Interviewer: The surface this binder covers is a stretch of strands, with neighbouring loops and helices, on pyridoxamine 5'-phosphate oxidase from Anaerosporobacter.

The target sequence is: MGQNCERTLTPDEIIWVLDRTNICRLGVAEDNQPFVLPMFYTYCANPDQITFRLLSRTNGLKMRCISVNGLVCIEVDIPVNGGFASVIGFGNAIIRCIGVDDCYNRRDEIEVCVFDITGRFYPSCL

The starting minibinder, 64 residues long, is: SREEQIQESYDDLPDMIEYLQEMIDKAKSEGKTEEAEKLQSNKEELIAIMEAAIKELEEIKAAS

How do they meet?

Designer: Binder helix 1 lies across target M39, F40 and L55 and reaches R57, L61 and K62. Helix 2 covers target N22, I23 and P38. Every structure and effect discussed here is a computed prediction, plausible but unverified by measurement.

Interviewer: The first step is the binder replacement I49L. What consequence does it have for binding?

Designer: Essentially none is predicted, so the starting design remains the running best. Either side chain at this helix 2 position rests against target P38, as suits similarly sized hydrophobic groups. Binder N42 loses its hydrogen bond and packing with target N22, at no evident cost.

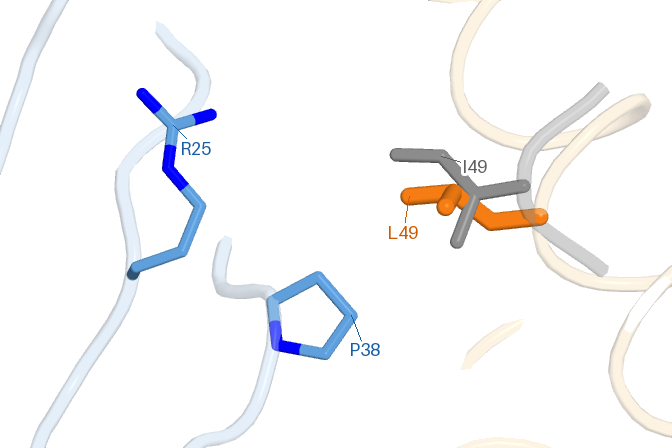
Binder I49L near target R25 and P38, with the old side chain gray, the new one orange and target residues blue. Throughout, dashed lines are the polar contacts of just the one model drawn; only those that persist from model to model count as bonds in the text.

Interviewer: Are E8D and L20A together bad news for binding?

Designer: No, they are predicted to be good news, and both enter the running best. In helix 1, binder E8 touches only target L61. The shorter D8 nestles against target L37, G60, L61 and K62, hydrogen bonds to the backbone of L61 and K62, and forms a salt bridge with K62. Binder A20 touches target F40, as the leucine does.

Nearby, binder E4 gains target L61, and binder D12 trades its packing and salt bridge with target R57 for packing and a hydrogen bond with S56. Binder D11 loses its hydrogen bond to target R57. The fit of D8 is a tempting explanation, but the two replacements cannot be separated.

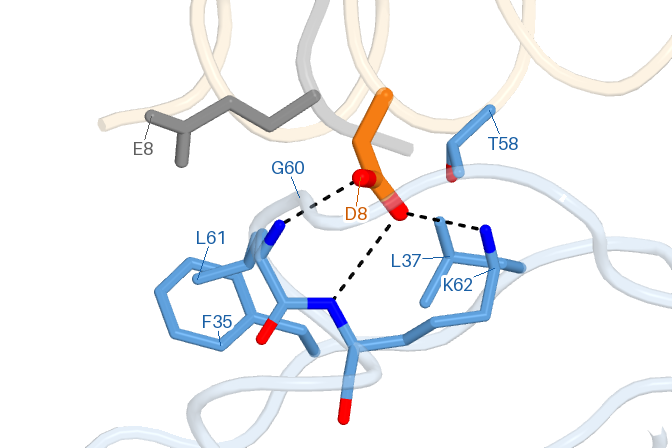
Binder E8D with target F35, L37, T58, G60, L61 and K62.

Interviewer: Would S9A with D15N hurt how this binder sticks?

Designer: Yes, the pair is predicted to hurt, and it is dropped. In helix 1, binder S9 only grazes target L37 and P38, while A9 settles against P38. Binder residue 15 touches target R57 either way. Removing a negative charge beside that arginine may cost something, though the serine's lost hydroxyl could also matter.

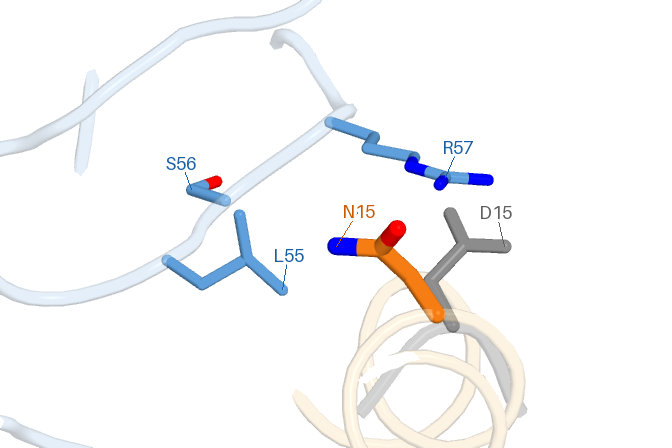
Binder D15N with target L55, S56 and R57.

Interviewer: Is the variant with E4A and A20S worth pursuing?

Designer: No, it is expected to bind worse. Binder E4 lies against target L61 and forms a salt bridge with R64, and alanine keeps neither contact. Binder S20 only brushes target F40, where A20 sits against it. On helix 2, K38 loses a hydrogen bond to target N22, and L46 loses contact with target F40. The missing charge pair, a hydroxyl beside an aromatic ring, or both could be responsible.

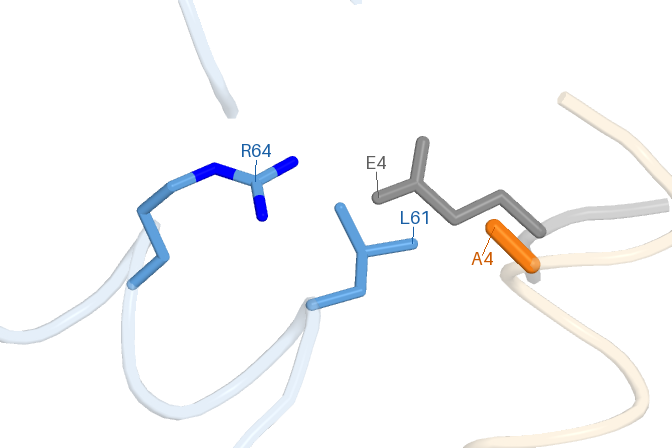
Binder E4A with target L61 and R64.

Interviewer: What does Q5M do to binding?

Designer: Predicted binding becomes stronger, and M5 joins the running best. Binder Q5, early in helix 1, lies against target F35, L37 and L61 and hydrogen bonds to the backbone of V36. Methionine gives up that bond but touches all of those residues. The patch is hydrophobic, so a flexible nonpolar side chain probably suits it better than an amide.

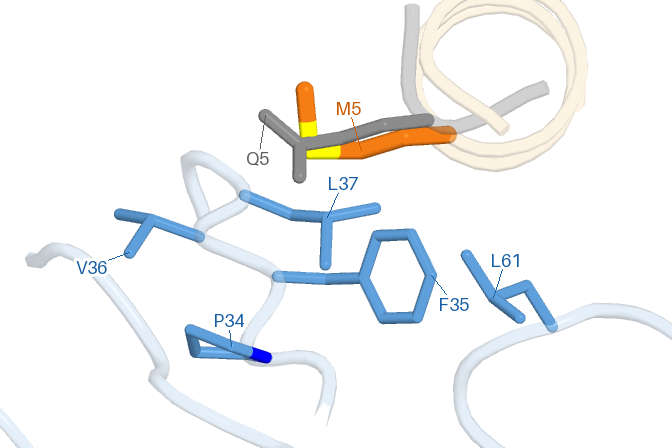
Binder Q5M with target P34, F35, V36, L37 and L61.

Interviewer: Is Y19Q bad news for binding?

Designer: No, the prediction is good news, and Q19 is carried forward. Tyrosine and glutamine at this helix 1 position both contact target F40 and L55, while binder M5 loses its touch on target V36. Glutamine may fit the space more comfortably, but the contacts do not explain the gain.

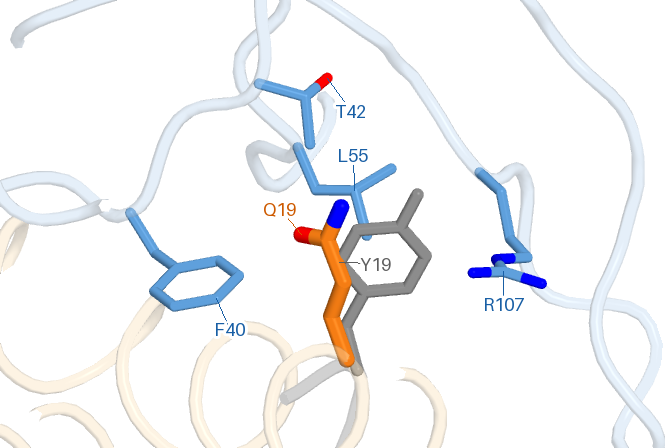
Binder Y19Q with target F40, T42, L55 and R107.

Interviewer: Would M16N hurt the binder's hold?

Designer: Yes, it is predicted to hurt, so methionine stays. Binder M16, midway along helix 1, rests on target M39 and F40. Asparagine keeps F40 and adds a hydrogen bond to the backbone of target L55, but loses M39. The new bond apparently fails to repay the lost hydrophobic contact and the cost of taking an amide out of water.

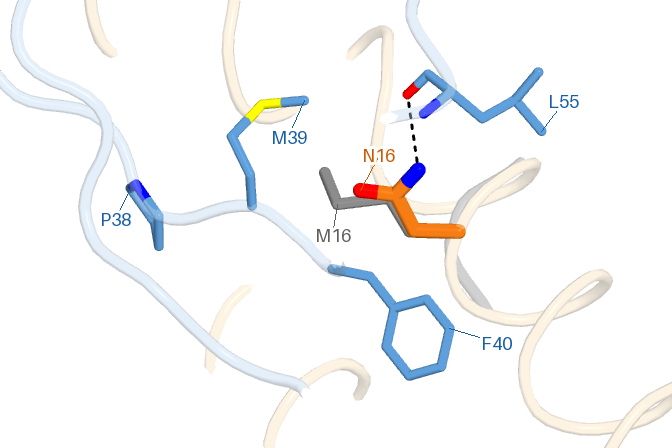
Binder M16N with target P38, M39, F40 and L55.

Interviewer: Is the K26Q variant worth pursuing?

Designer: Not for binding, which is modelled as about unchanged, and the running best keeps K26. Neither side chain at this helix 1 position makes lasting contact with the target, which probably explains the indifference.

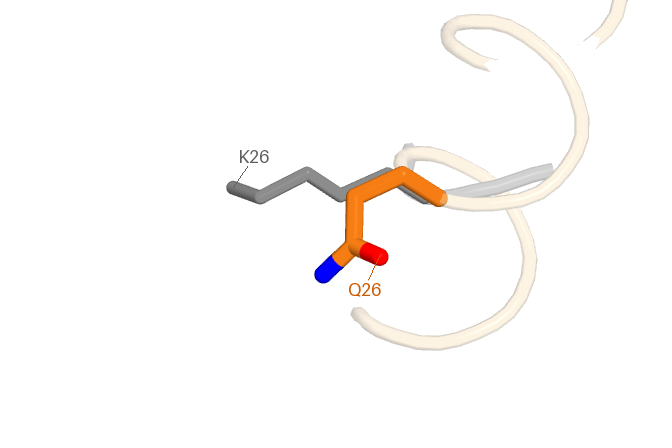
Binder K26Q, with no target residue close enough to be drawn.

Interviewer: What consequence does S9E have?

Designer: Practically none is predicted, so S9 stays. Glutamate leans on target P38, where serine only skims L37 and P38. This binder position seems to have room for a larger, charged side chain, but the closer contact brings no clear benefit.

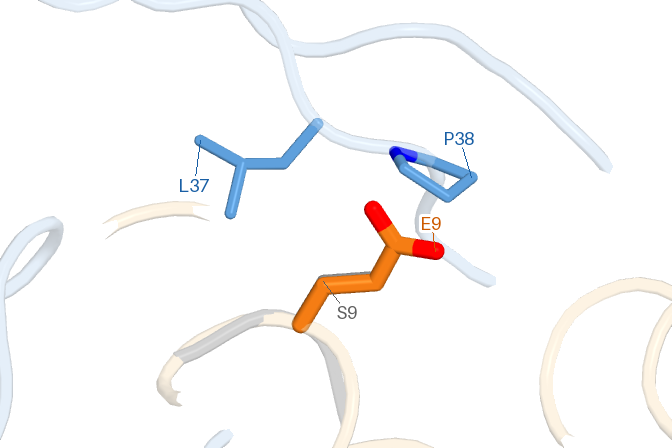
Binder S9E with target L37 and P38.

Interviewer: Is I6L combined with M16N bad news?

Designer: Yes, it is bad news for predicted binding, and neither is kept. Binder residue 6, in helix 1, has no stable target contact in either form. Binder N16 hydrogen bonds to the backbone of target F40 and L55 and still touches F40, but again loses M39. Since M16N is unfavorable alone, it is the likelier cause.

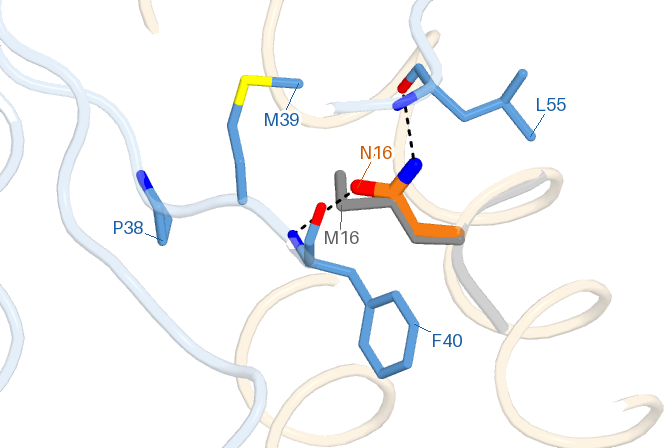
Binder M16N, from the pairing with I6L, with target P38, M39, F40 and L55.

Interviewer: Would M16N with A53V hurt how it sticks?

Designer: Yes, that is expected to hurt too, and the running best stands. Neither alanine nor valine at position 53 of helix 2 engages the target. Binder N16 makes the same backbone hydrogen bonds without reaching target M39, and binder E4 slips off target L61. The valine does not appear to compensate for the missing methionine.

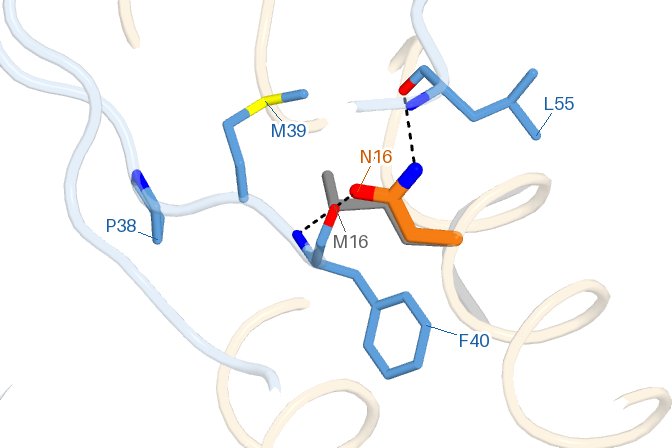
Binder M16N, from the pairing with A53V, with target P38, M39, F40 and L55.

Interviewer: Is Q19D worth pursuing for binding?

Designer: No, it is predicted to bind far worse. Binder Q19 lies against target F40 and L55, whereas aspartate leaves both for contact and a salt bridge with target R57, and the whole binder shifts. Binder Y10 now meets target P38, and binder D12 hydrogen bonds to target T58. However, binder E4 loses target L61 and R64, and binder M5 loses target L37. A short, charged side chain probably suits the hydrophobic patch poorly, and its new salt bridge comes with disruption further along the helix.

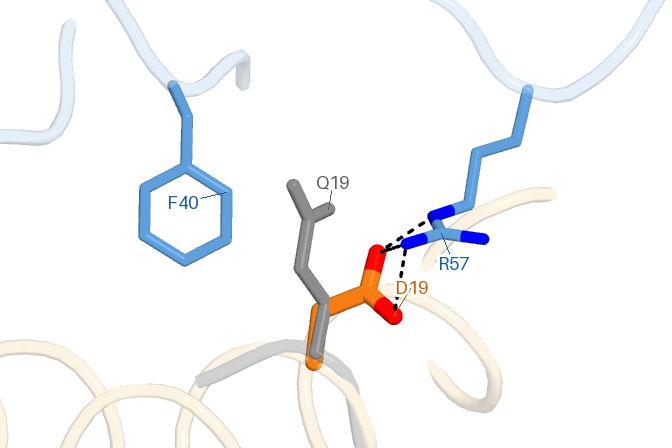
Binder Q19D with target F40 and R57, the old binder laid onto the new pose.

Interviewer: What does L46N do to binding?

Designer: Computed binding becomes much weaker, so L46 stays. This helix 2 leucine bridges target I23 and F40. With asparagine, the binder has no reliably predicted placement, so its new contacts cannot be described. A reasonable inference is that a polar amide cannot stand in for this hydrophobic anchor.

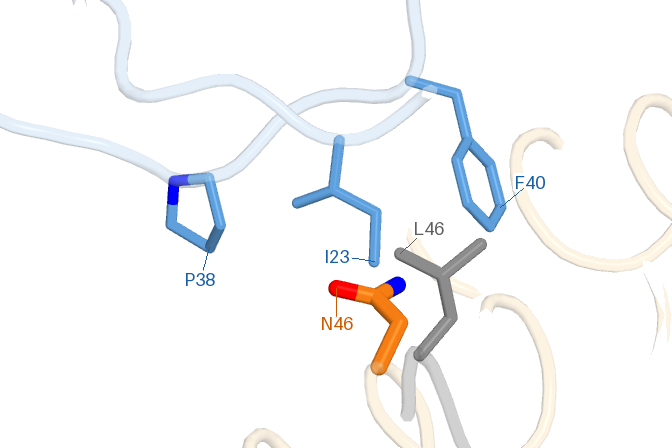
Binder L46N with target I23, P38 and F40.

Interviewer: Is I49F bad news?

Designer: No, it is predicted to be neither good nor bad, and I49 remains. Phenylalanine keeps the contact with target P38 and also reaches I23, while binder D8 loses contact with target L37. Isoleucine, leucine and phenylalanine fare alike here, suggesting that the position accepts various hydrophobic shapes.

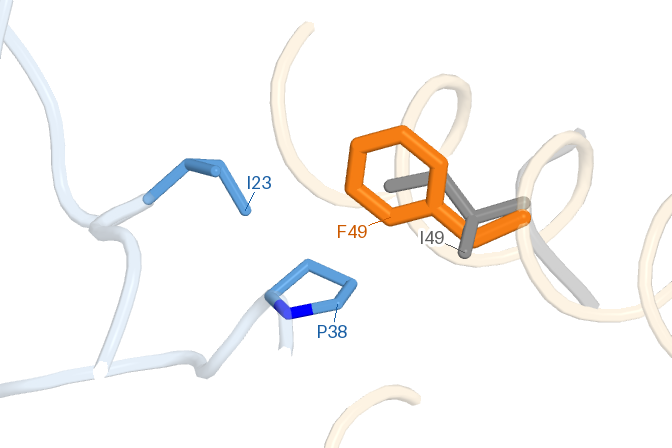
Binder I49F with target I23 and P38.

Interviewer: Would D12E hurt the binder's hold?

Designer: Yes, it is predicted to hurt badly, and it is not kept. Binder D12, in helix 1, sits against target S56, hydrogen bonds to it and to the backbone of R57, and forms a salt bridge with K62. Glutamate retains only the salt bridge. Binder M16 gains target P38 and binder L39 gains target N22, but binder E4 loses target L61 and R64, and binder M5 loses target L37. The charge is unchanged, so the extra methylene probably carries the carboxylate past its hydrogen bonding partners.

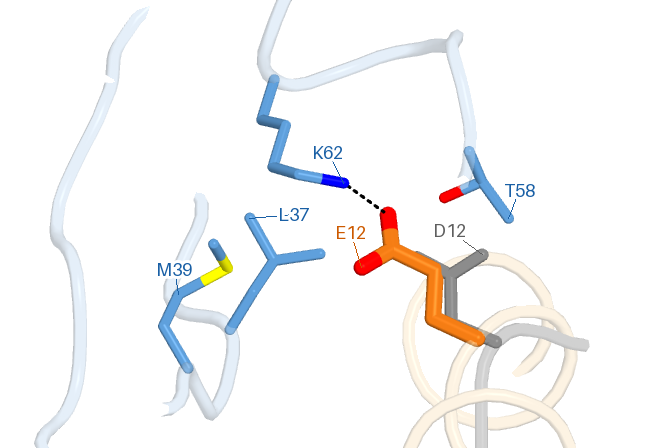
Binder D12E with target L37, M39, T58 and K62, the old binder laid onto the new pose.

Interviewer: Is the L39N variant worth pursuing?

Designer: No, its predicted binding is far worse. Both side chains at this helix 2 position make only glancing contact with target N22 and F40. Binder N42 gains a hydrogen bond to target N22, and binder M23 loses target T42. Those changes hardly explain so large a drop. Leucine may help hold the binder's helices together, and asparagine is a poorer helix former, but that is conjecture.

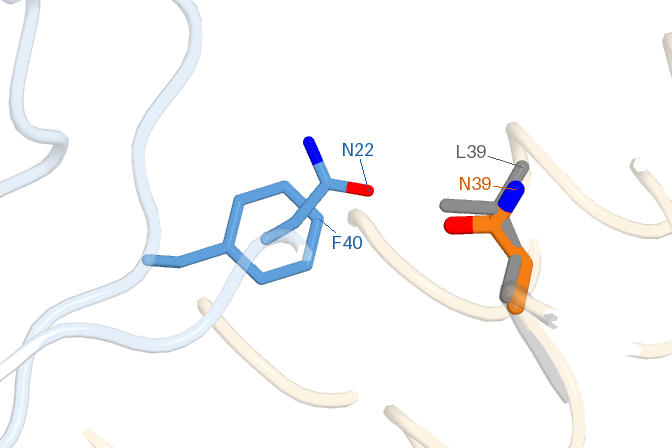
Binder L39N with target N22 and F40.

Interviewer: Which design is best overall?

Designer: The one carrying Q5M, E8D, Y19Q and L20A. It is predicted to bind far better than the start, with a confidently modelled interface.

Its sequence is: SREEMIQDSYDDLPDMIEQAQEMIDKAKSEGKTEEAEKLQSNKEELIAIMEAAIKELEEIKAAS

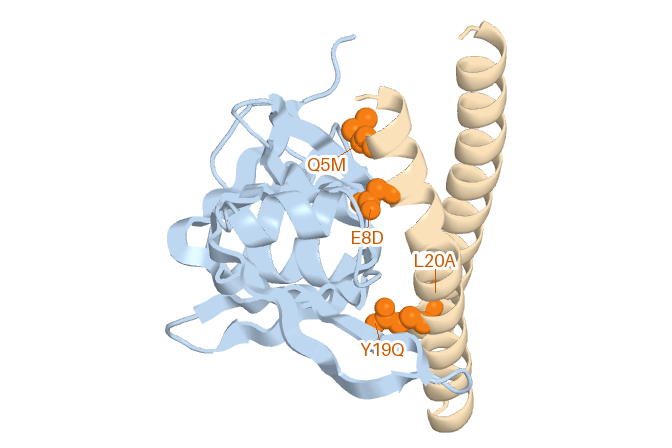
The whole final complex, with the target pale blue, the binder pale orange and side chains that differ from the start as orange spheres.

Interviewer: What does this target want from a binder?

Designer: The predictions favor short acidic side chains facing the target's stretch from S56 to K62. That means aspartate at binder position 12 and probably at 8, though D8 arrives together with A20, which lies against target F40. Binder E4 adds a salt bridge to target R64, with its individual value untested.

Over the strands, they favor hydrophobic side chains: binder M5 against target F35, L37 and nearby L61, binder M16 against target M39 and F40, and binder L46 against target I23 and F40. At binder position 19, glutamine fares better than tyrosine, and binder L39 is worth keeping despite its slight contact. Binder positions 26 and 49 tolerate the replacements tried, as does position 9 with glutamate.

The predictions argue against asparagine at binder positions 16, 39 and 46, aspartate at 19, and a longer acid at 12. On this surface, they do not favor a new hydrogen bond or salt bridge that comes at the expense of hydrophobic packing.